The binder covers a helical surface of DarP, a ribosomal maturation protein from Pseudomonadota. Arginines and lysines share this surface with several polar residues, an aspartate, a leucine and a phenylalanine.

Target sequence: MRQEQIYEDDVDENGYRGPSKSQLKREQNALQDLGREMTKLGDEQLKRIGLPDEVLVEIVEFRRMRSFGAQRRQLQLIGKKMRNMDPVAVREAIDRVTGESRAAVALLHRCETLRDQMLAGDEALTKFISEHPEADIPRLRTLVRTARKEREAQKPPKSARELYRYLHDLLEEPISLFAEDDENEE

The starting design is a 91-residue minibinder that meets DarP through helices 1 and 4 and nearby loops.

Starting sequence: SEEEELQEFFDFVAEEAAERTADYADEPEVKEMAAALKRLKAEPTPERSRAALAAVRRVSEEFGIDLSFALDALLDRLEELGLISPSDREQ

Structure prediction before any mutation:
Amino acid sequence: MRQEQIYEDDVDENGYRGPSKSQLKREQNALQDLGREMTKLGDEQLKRIGLPDEVLVEIVEFRRMRSFGAQRRQLQLIGKKMRNMDPVAVREAIDRVTGESRAAVALLHRCETLRDQMLAGDEALTKFISEHPEADIPRLRTLVRTARKEREAQKPPKSARELYRYLHDLLEEPISLFAEDDENEE
Amino acid sequence: SEEEELQEFFDFVAEEAAERTADYADEPEVKEMAAALKRLKAEPTPERSRAALAAVRRVSEEFGIDLSFALDALLDRLEELGLISPSDREQ
Repeated sequence: MRQEQIYEDDVDENGYRGPSKSQLKREQNALQDLGREMTKLGDEQLKRIGLPDEVLVEIVEFRRMRSFGAQRRQLQLIGKKMRNMDPVAVREAIDRVTGESRAAVALLHRCETLRDQMLAGDEALTKFISEHPEADIPRLRTLVRTARKEREAQKPPKSARELYRYLHDLLEEPISLFAEDDENEE
Repeated sequence: SEEEELQEFFDFVAEEAAERTADYADEPEVKEMAAALKRLKAEPTPERSRAALAAVRRVSEEFGIDLSFALDALLDRLEELGLISPSDREQ
């Protein structure tokens, strides 16, 4: 069993032993890896994470670099600017934004399916109303009736599009990004 | 020049791999990775390309170290140079 040796220069102002030199390097590497993952995200995903501007700028700049050496130096810079960020919180934010993208597609398909089922018959509408008492039931009934009428008349499906948007707005859940350390450190 | 650029590329890959594996620098597998990368830099051949890729993958798997930045860069450049095939890439 091998134990890392801790020297006096690793002790903080309270006499508490801080992380070893090797541990600090591993933590910095972890931040660089998270930064590299973020260079692969879309612009909307990056914006939802809520990165400090000084970090976001360098991630965007990485995308313009064409050589490995330049990219490597840029990742080192990104990791340095992320030094005070919590890697667990960053990991969770990345996972939430990427998982949210799959959830957003699933919500889109759910709303399309619900709309189509409501236009096809009354069972889906009745079930939805029983499950969602918060819905504007008179509006929902009117949208369904009008959308069926537009379909029968082969008119542009204005009400069907409005029905989809109403369902999407009703069923959408907001995301939240929480940074607890800011409250404790001030 | 292209030759100078390629030499710098191999240097940066070796630096990245060495930096990520610094805690394990004395391990035989890490020493072999460094040697394989050095041999590849000296003379880029298909045999040395496969050996270097295998050495990097071995270290990554055996020590649980993320070497994907170096590995991806190496794979892309070696394929561009015609030194590996798509099947070599999949290993």

All structures and binding effects described here are computed, and none is measured experimentally. Each step applies swaps to the best design so far, called the parent.

Step 1 makes E16D and R20V in binder helix 1. E16 lies against target F68 and forms a salt bridge with R72, while R20 touches target N29 and pairs with D33. The predicted change in binding is a large decrease. The variant cannot be placed reliably, but shortening one side chain and removing the other's charge may disrupt both salt bridges.

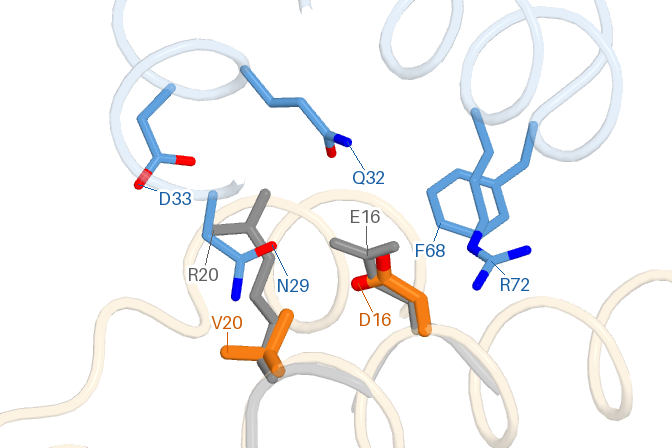
E16D and R20V overlaid on the parent's pose, with old side chains gray, new ones orange, and target N29, D33, F68 and R72 blue. These views use one predicted model apiece and draw its polar contacts as dashes; some don't hold up in repeat predictions, and the text doesn't count them.

Step 2 combines F12H and E16M in helix 1, where F12 rests on target F68 and G69, and E16 on target F68 and R72. The swaps compromise predicted affinity. The new contacts are uncertain, though methionine cannot replace the salt bridge to target R72.

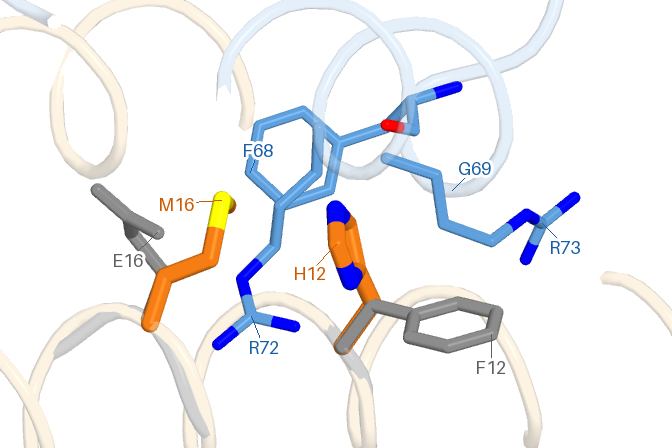
F12H and E16M overlaid on the parent's pose, near target F68, G69 and R72.

Step 3 makes V13F in helix 1 and S68Q in helix 4. V13 touches target F68, and binder S68 hydrogen-bonds to target R36. The variant is expected to engage the target much less strongly than the parent does. No dependable binding arrangement emerges, and either larger side chain may crowd the interface.

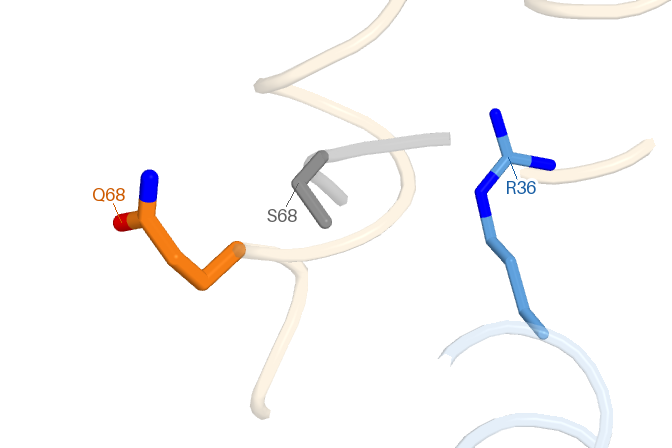
S68Q beside target R36.

Step 4 pairs E19Y with F69L. In helix 1, E19 forms salt bridges with target K25 and R72, and in helix 4, F69 nestles among target R36, F68, Q71, R72 and L75. Predicted affinity goes down sharply. The variant's placement is unresolved, and lost charge pairing or poorer filling by leucine could be responsible.

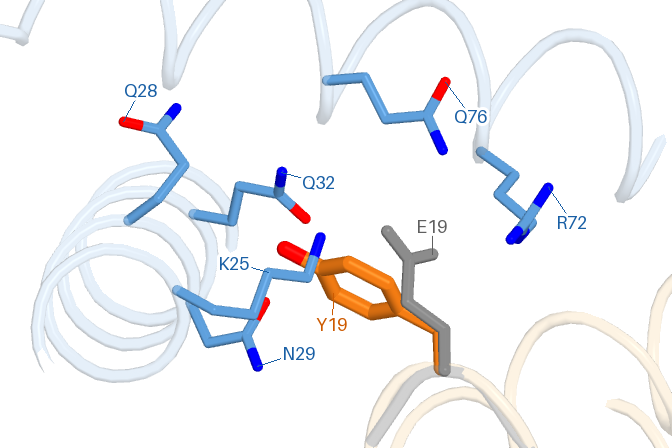
E19Y overlaid on the parent's pose, near target K25, R72 and Q76.

Step 5 introduces F12D and A22E. F12 contacts target F68 and G69, whereas A22, in the loop after helix 1, has no lasting partner. With these swaps, the modelled complex seems much more tightly bound, and the variant becomes the parent. D12 keeps the same neighbours, E22 grazes target K25, and binder E15 now packs against target R72. Added negative charge plausibly suits this basic surface, although neither swap can be credited alone.

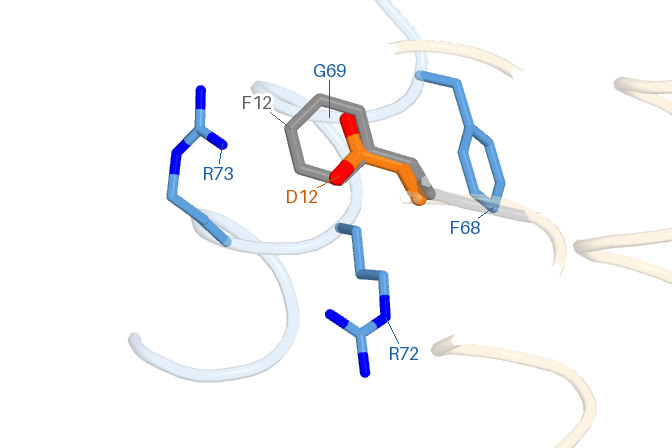
F12D beside target F68, G69, R72 and R73.

Step 6 makes E16D and F69D, altering the glutamate paired with target R72 and the ring seated between target R36, F68 and their neighbours. The computed effect is a large loss of binding. D16 retains the glutamate's contacts. D69 forms a salt bridge with target R36 but loses target F68, Q71, R72 and L75. Elsewhere, binder E19 and D66 gain polar links to target Q76 and R36, respectively, while R20 leaves target N29 and S68 loses its hydrogen bond. The new polar contacts apparently cannot make up for the lost packing.

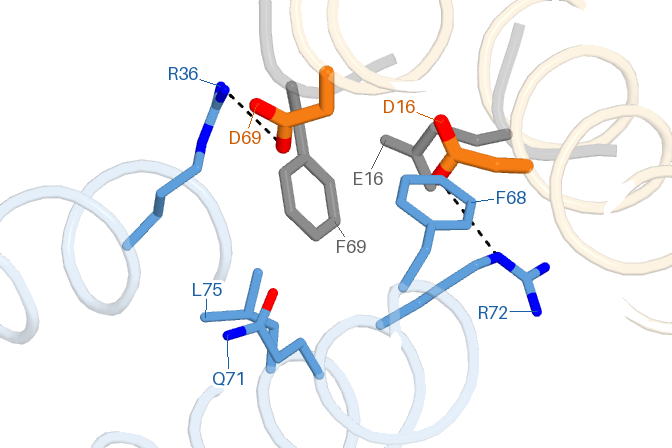
F69D and E16D with target R36, F68, Q71, R72 and L75.

Step 7 combines D23G and F69H. Loop residue D23 hydrogen-bonds to target S22 and pairs with R26, while F69 fills its site beside target F68. The swaps reduce predicted affinity. G23 only brushes target I6, and H69 keeps just target R36 and F68. Both the lost loop contacts and the smaller, more polar ring may contribute.

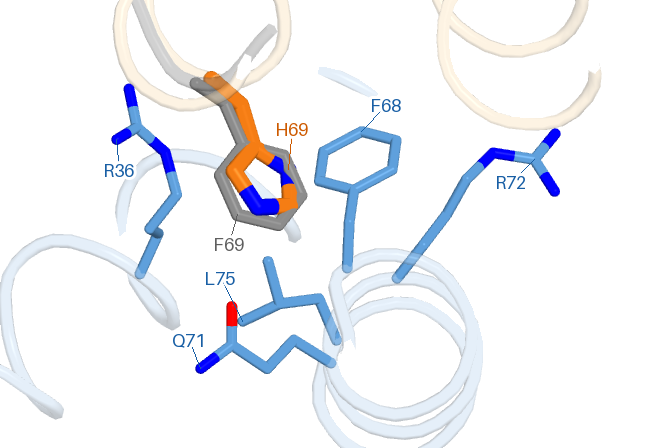
F69H among target R36, F68, Q71, R72 and L75.

Step 8 makes R20D and F69Y, changing the arginine paired with target D33 and the ring that reaches target Q71 and L75. The variant is predicted to engage DarP far less strongly than the parent. Its contacts cannot be assigned with confidence. D20 may repel target D33, and the tyrosine hydroxyl may fit poorly where phenylalanine sits.

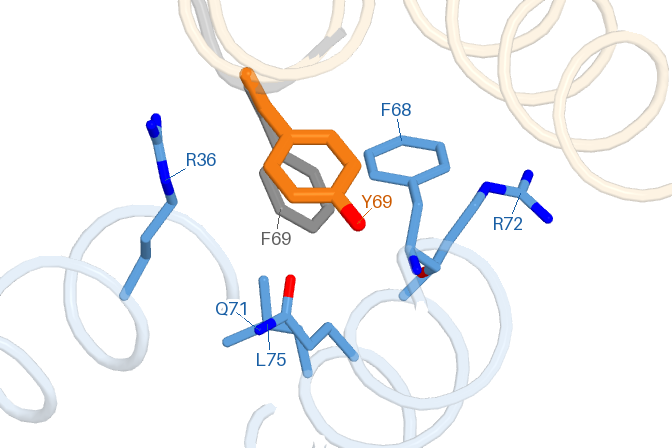
F69Y overlaid on the parent's pose, among target R36, F68, Q71, R72 and L75.

Step 9 introduces E15A in helix 1 and A73L in helix 4. E15 forms a salt bridge with target R72, and A73 touches target F68. Predicted affinity falls steeply. No reliable model of the complex results, but alanine gives up a charge pair, and leucine may be too bulky against target F68.

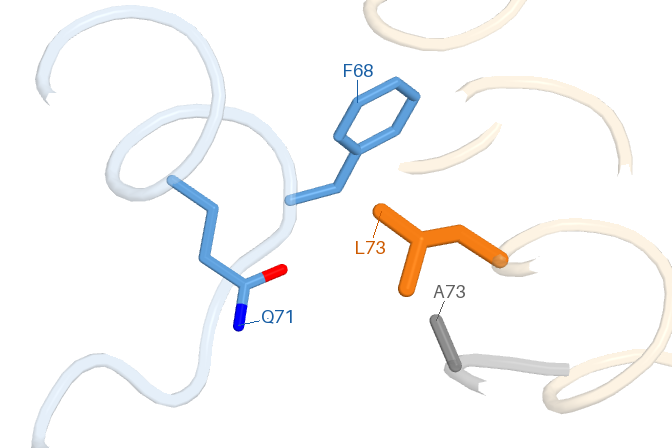
A73L beside target F68 and Q71.

Step 10 makes E15Y and F69M, replacing residues that both lie against target R72. The modelled complex seems much more loosely bound. Y15 still touches that arginine but without a salt bridge, and M69 keeps the ring's partners except target Q71. The missing charge or the loss of a rigid, flat ring could explain the decline.

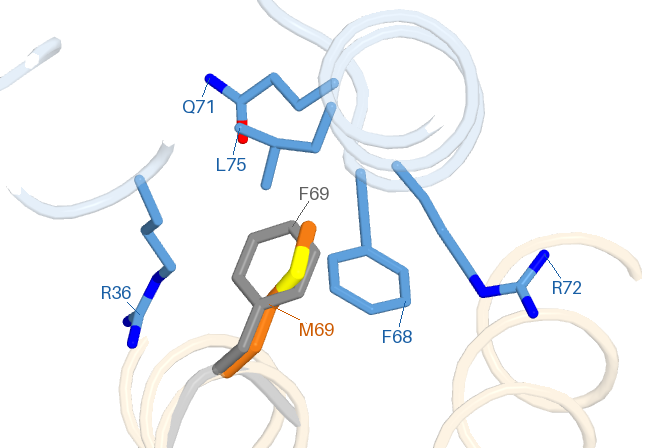
F69M among target R36, F68, Q71, R72 and L75.

Step 11 pairs E22Q with F69I. Loop residue E22 lightly touches target K25, and F69 spans the site from target R36 to L75. The predicted change in binding is a large decrease. Q22 settles against target K25, while I69 reaches only target R36 and F68. Branched isoleucine probably fills the site poorly, and neutralising position 22 may add to the cost.

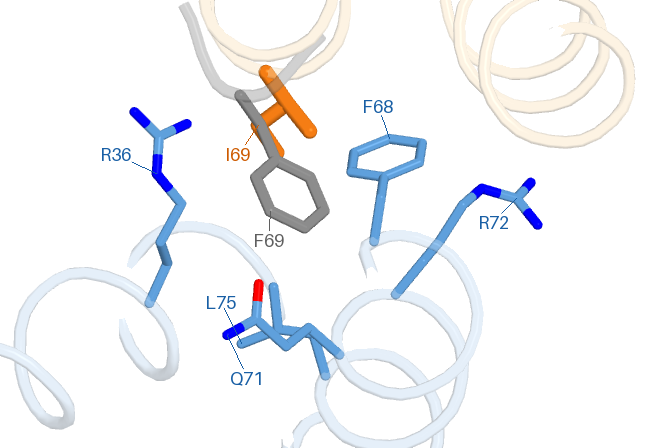
F69I among target R36, F68, Q71, R72 and L75.

Step 12 makes E19A and R20Q in helix 1, where the parent's side chains pair with target R72 and D33, respectively. The swaps severely weaken predicted affinity. The binder's position is uncertain, but neither replacement is charged, which suggests that at least one of these salt bridges matters.

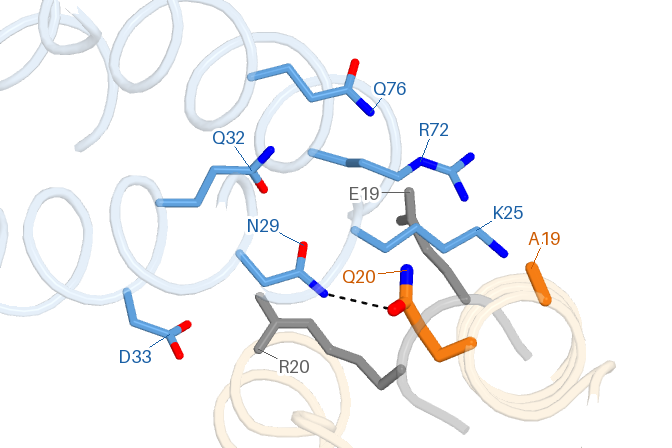
R20Q and E19A near target K25, N29, D33 and R72.

Step 13 makes the single swap D66N in the loop before helix 4, where D66 sits close to the similarly charged target D33. The variant is expected to engage the target more strongly than the parent, and it is carried forward. N66 hydrogen-bonds to target D33, so the neutral amide likely turns a repulsion into a favourable contact with little change in size.

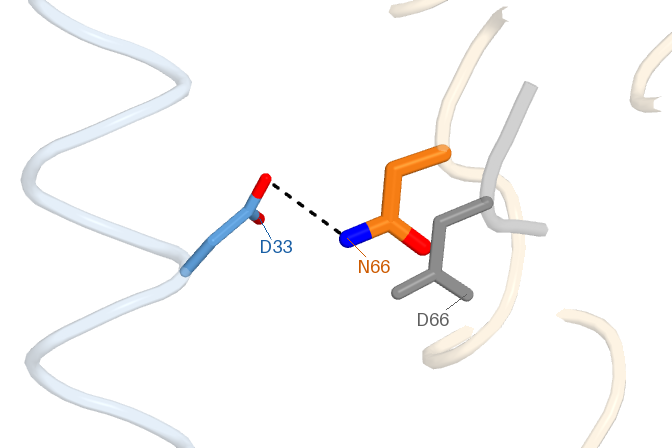
D66N beside target D33.

Step 14 combines E19D and E61A. E19 bridges target K25 and R72, while E61, in helix 3, makes no persistent contact with DarP. Predicted affinity goes up, and this variant becomes the parent. D19 keeps both salt bridges and A61 has no steady partner either, so the contacts do not explain the gain.

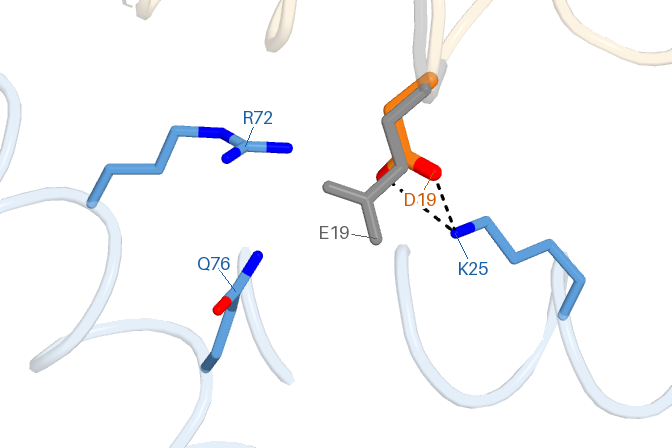
E19D near target K25, R72 and Q76.

Step 15 makes D19E and F69N. D19 pairs with target K25 and R72, and F69 occupies its site beside target F68 and L75. The modelled complex seems more loosely bound. E19 keeps the salt bridges, packs against target K25 and hydrogen-bonds to target Q76. N69 hydrogen-bonds to target R36 and still touches F68, but loses target Q71, R72 and L75. Reduced packing is a likely cause, though reversing the swap at position 19 may contribute.

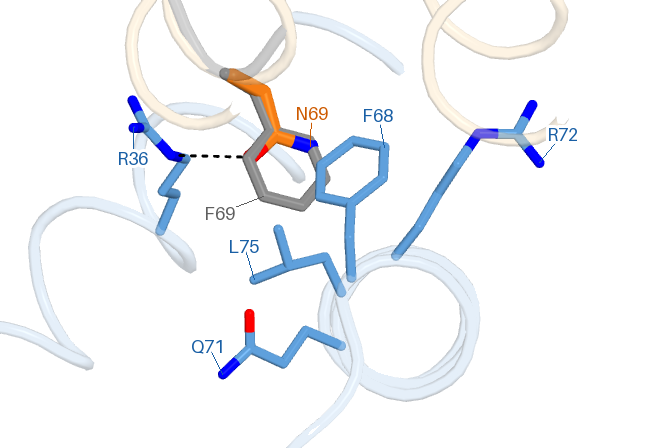
F69N among target R36, F68, Q71, R72 and L75.

The best design overall comes from step 14. It carries F12D, E19D, A22E, E61A and D66N, and is predicted to bind far better than the starting design.

Final sequence: SEEEELQEFFDDVAEEAADRTEDYADEPEVKEMAAALKRLKAEPTPERSRAALAAVRRVSAEFGINLSFALDALLDRLEELGLISPSDREQ

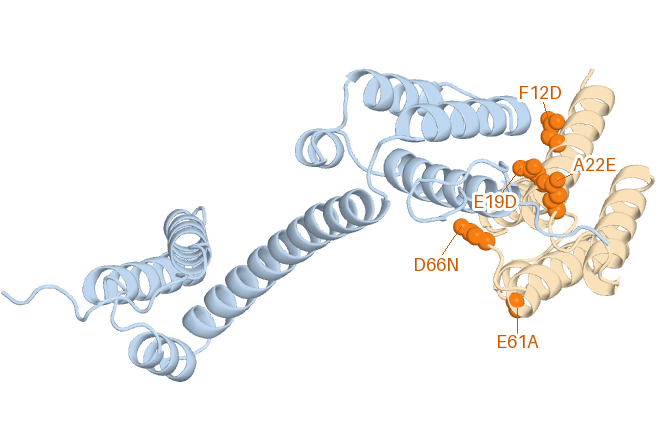
The final complex, with the target pale blue, the binder pale orange and side chains that differ from the start as orange spheres.

Against this surface, the predictions favour a compact hydrophobic centre bordered by complementary charges. Binder F69 lies among target R36, F68, Q71, R72 and L75, while binder F9, V13 and A73 surround target F68. Every variant that replaces F69 fares worse, as do those that enlarge positions 13 or 73, although each carries a second swap.

Around that centre, the favoured design has acidic side chains at binder positions 15, 16 and 19 for target R72, with 19 also reaching target K25. Binder D23 pairs with target R26, and binder D72 and S68 hold target R36. Acids at binder positions 12 and 22 help when introduced together. Near target D33 the preference shifts to arginine at binder position 20 and a neutral amide at 66. The predictions thus argue against placing acids beside target D33, removing the bordering salt bridges, crowding target F68, or trading the packing of binder F69 for polar contacts.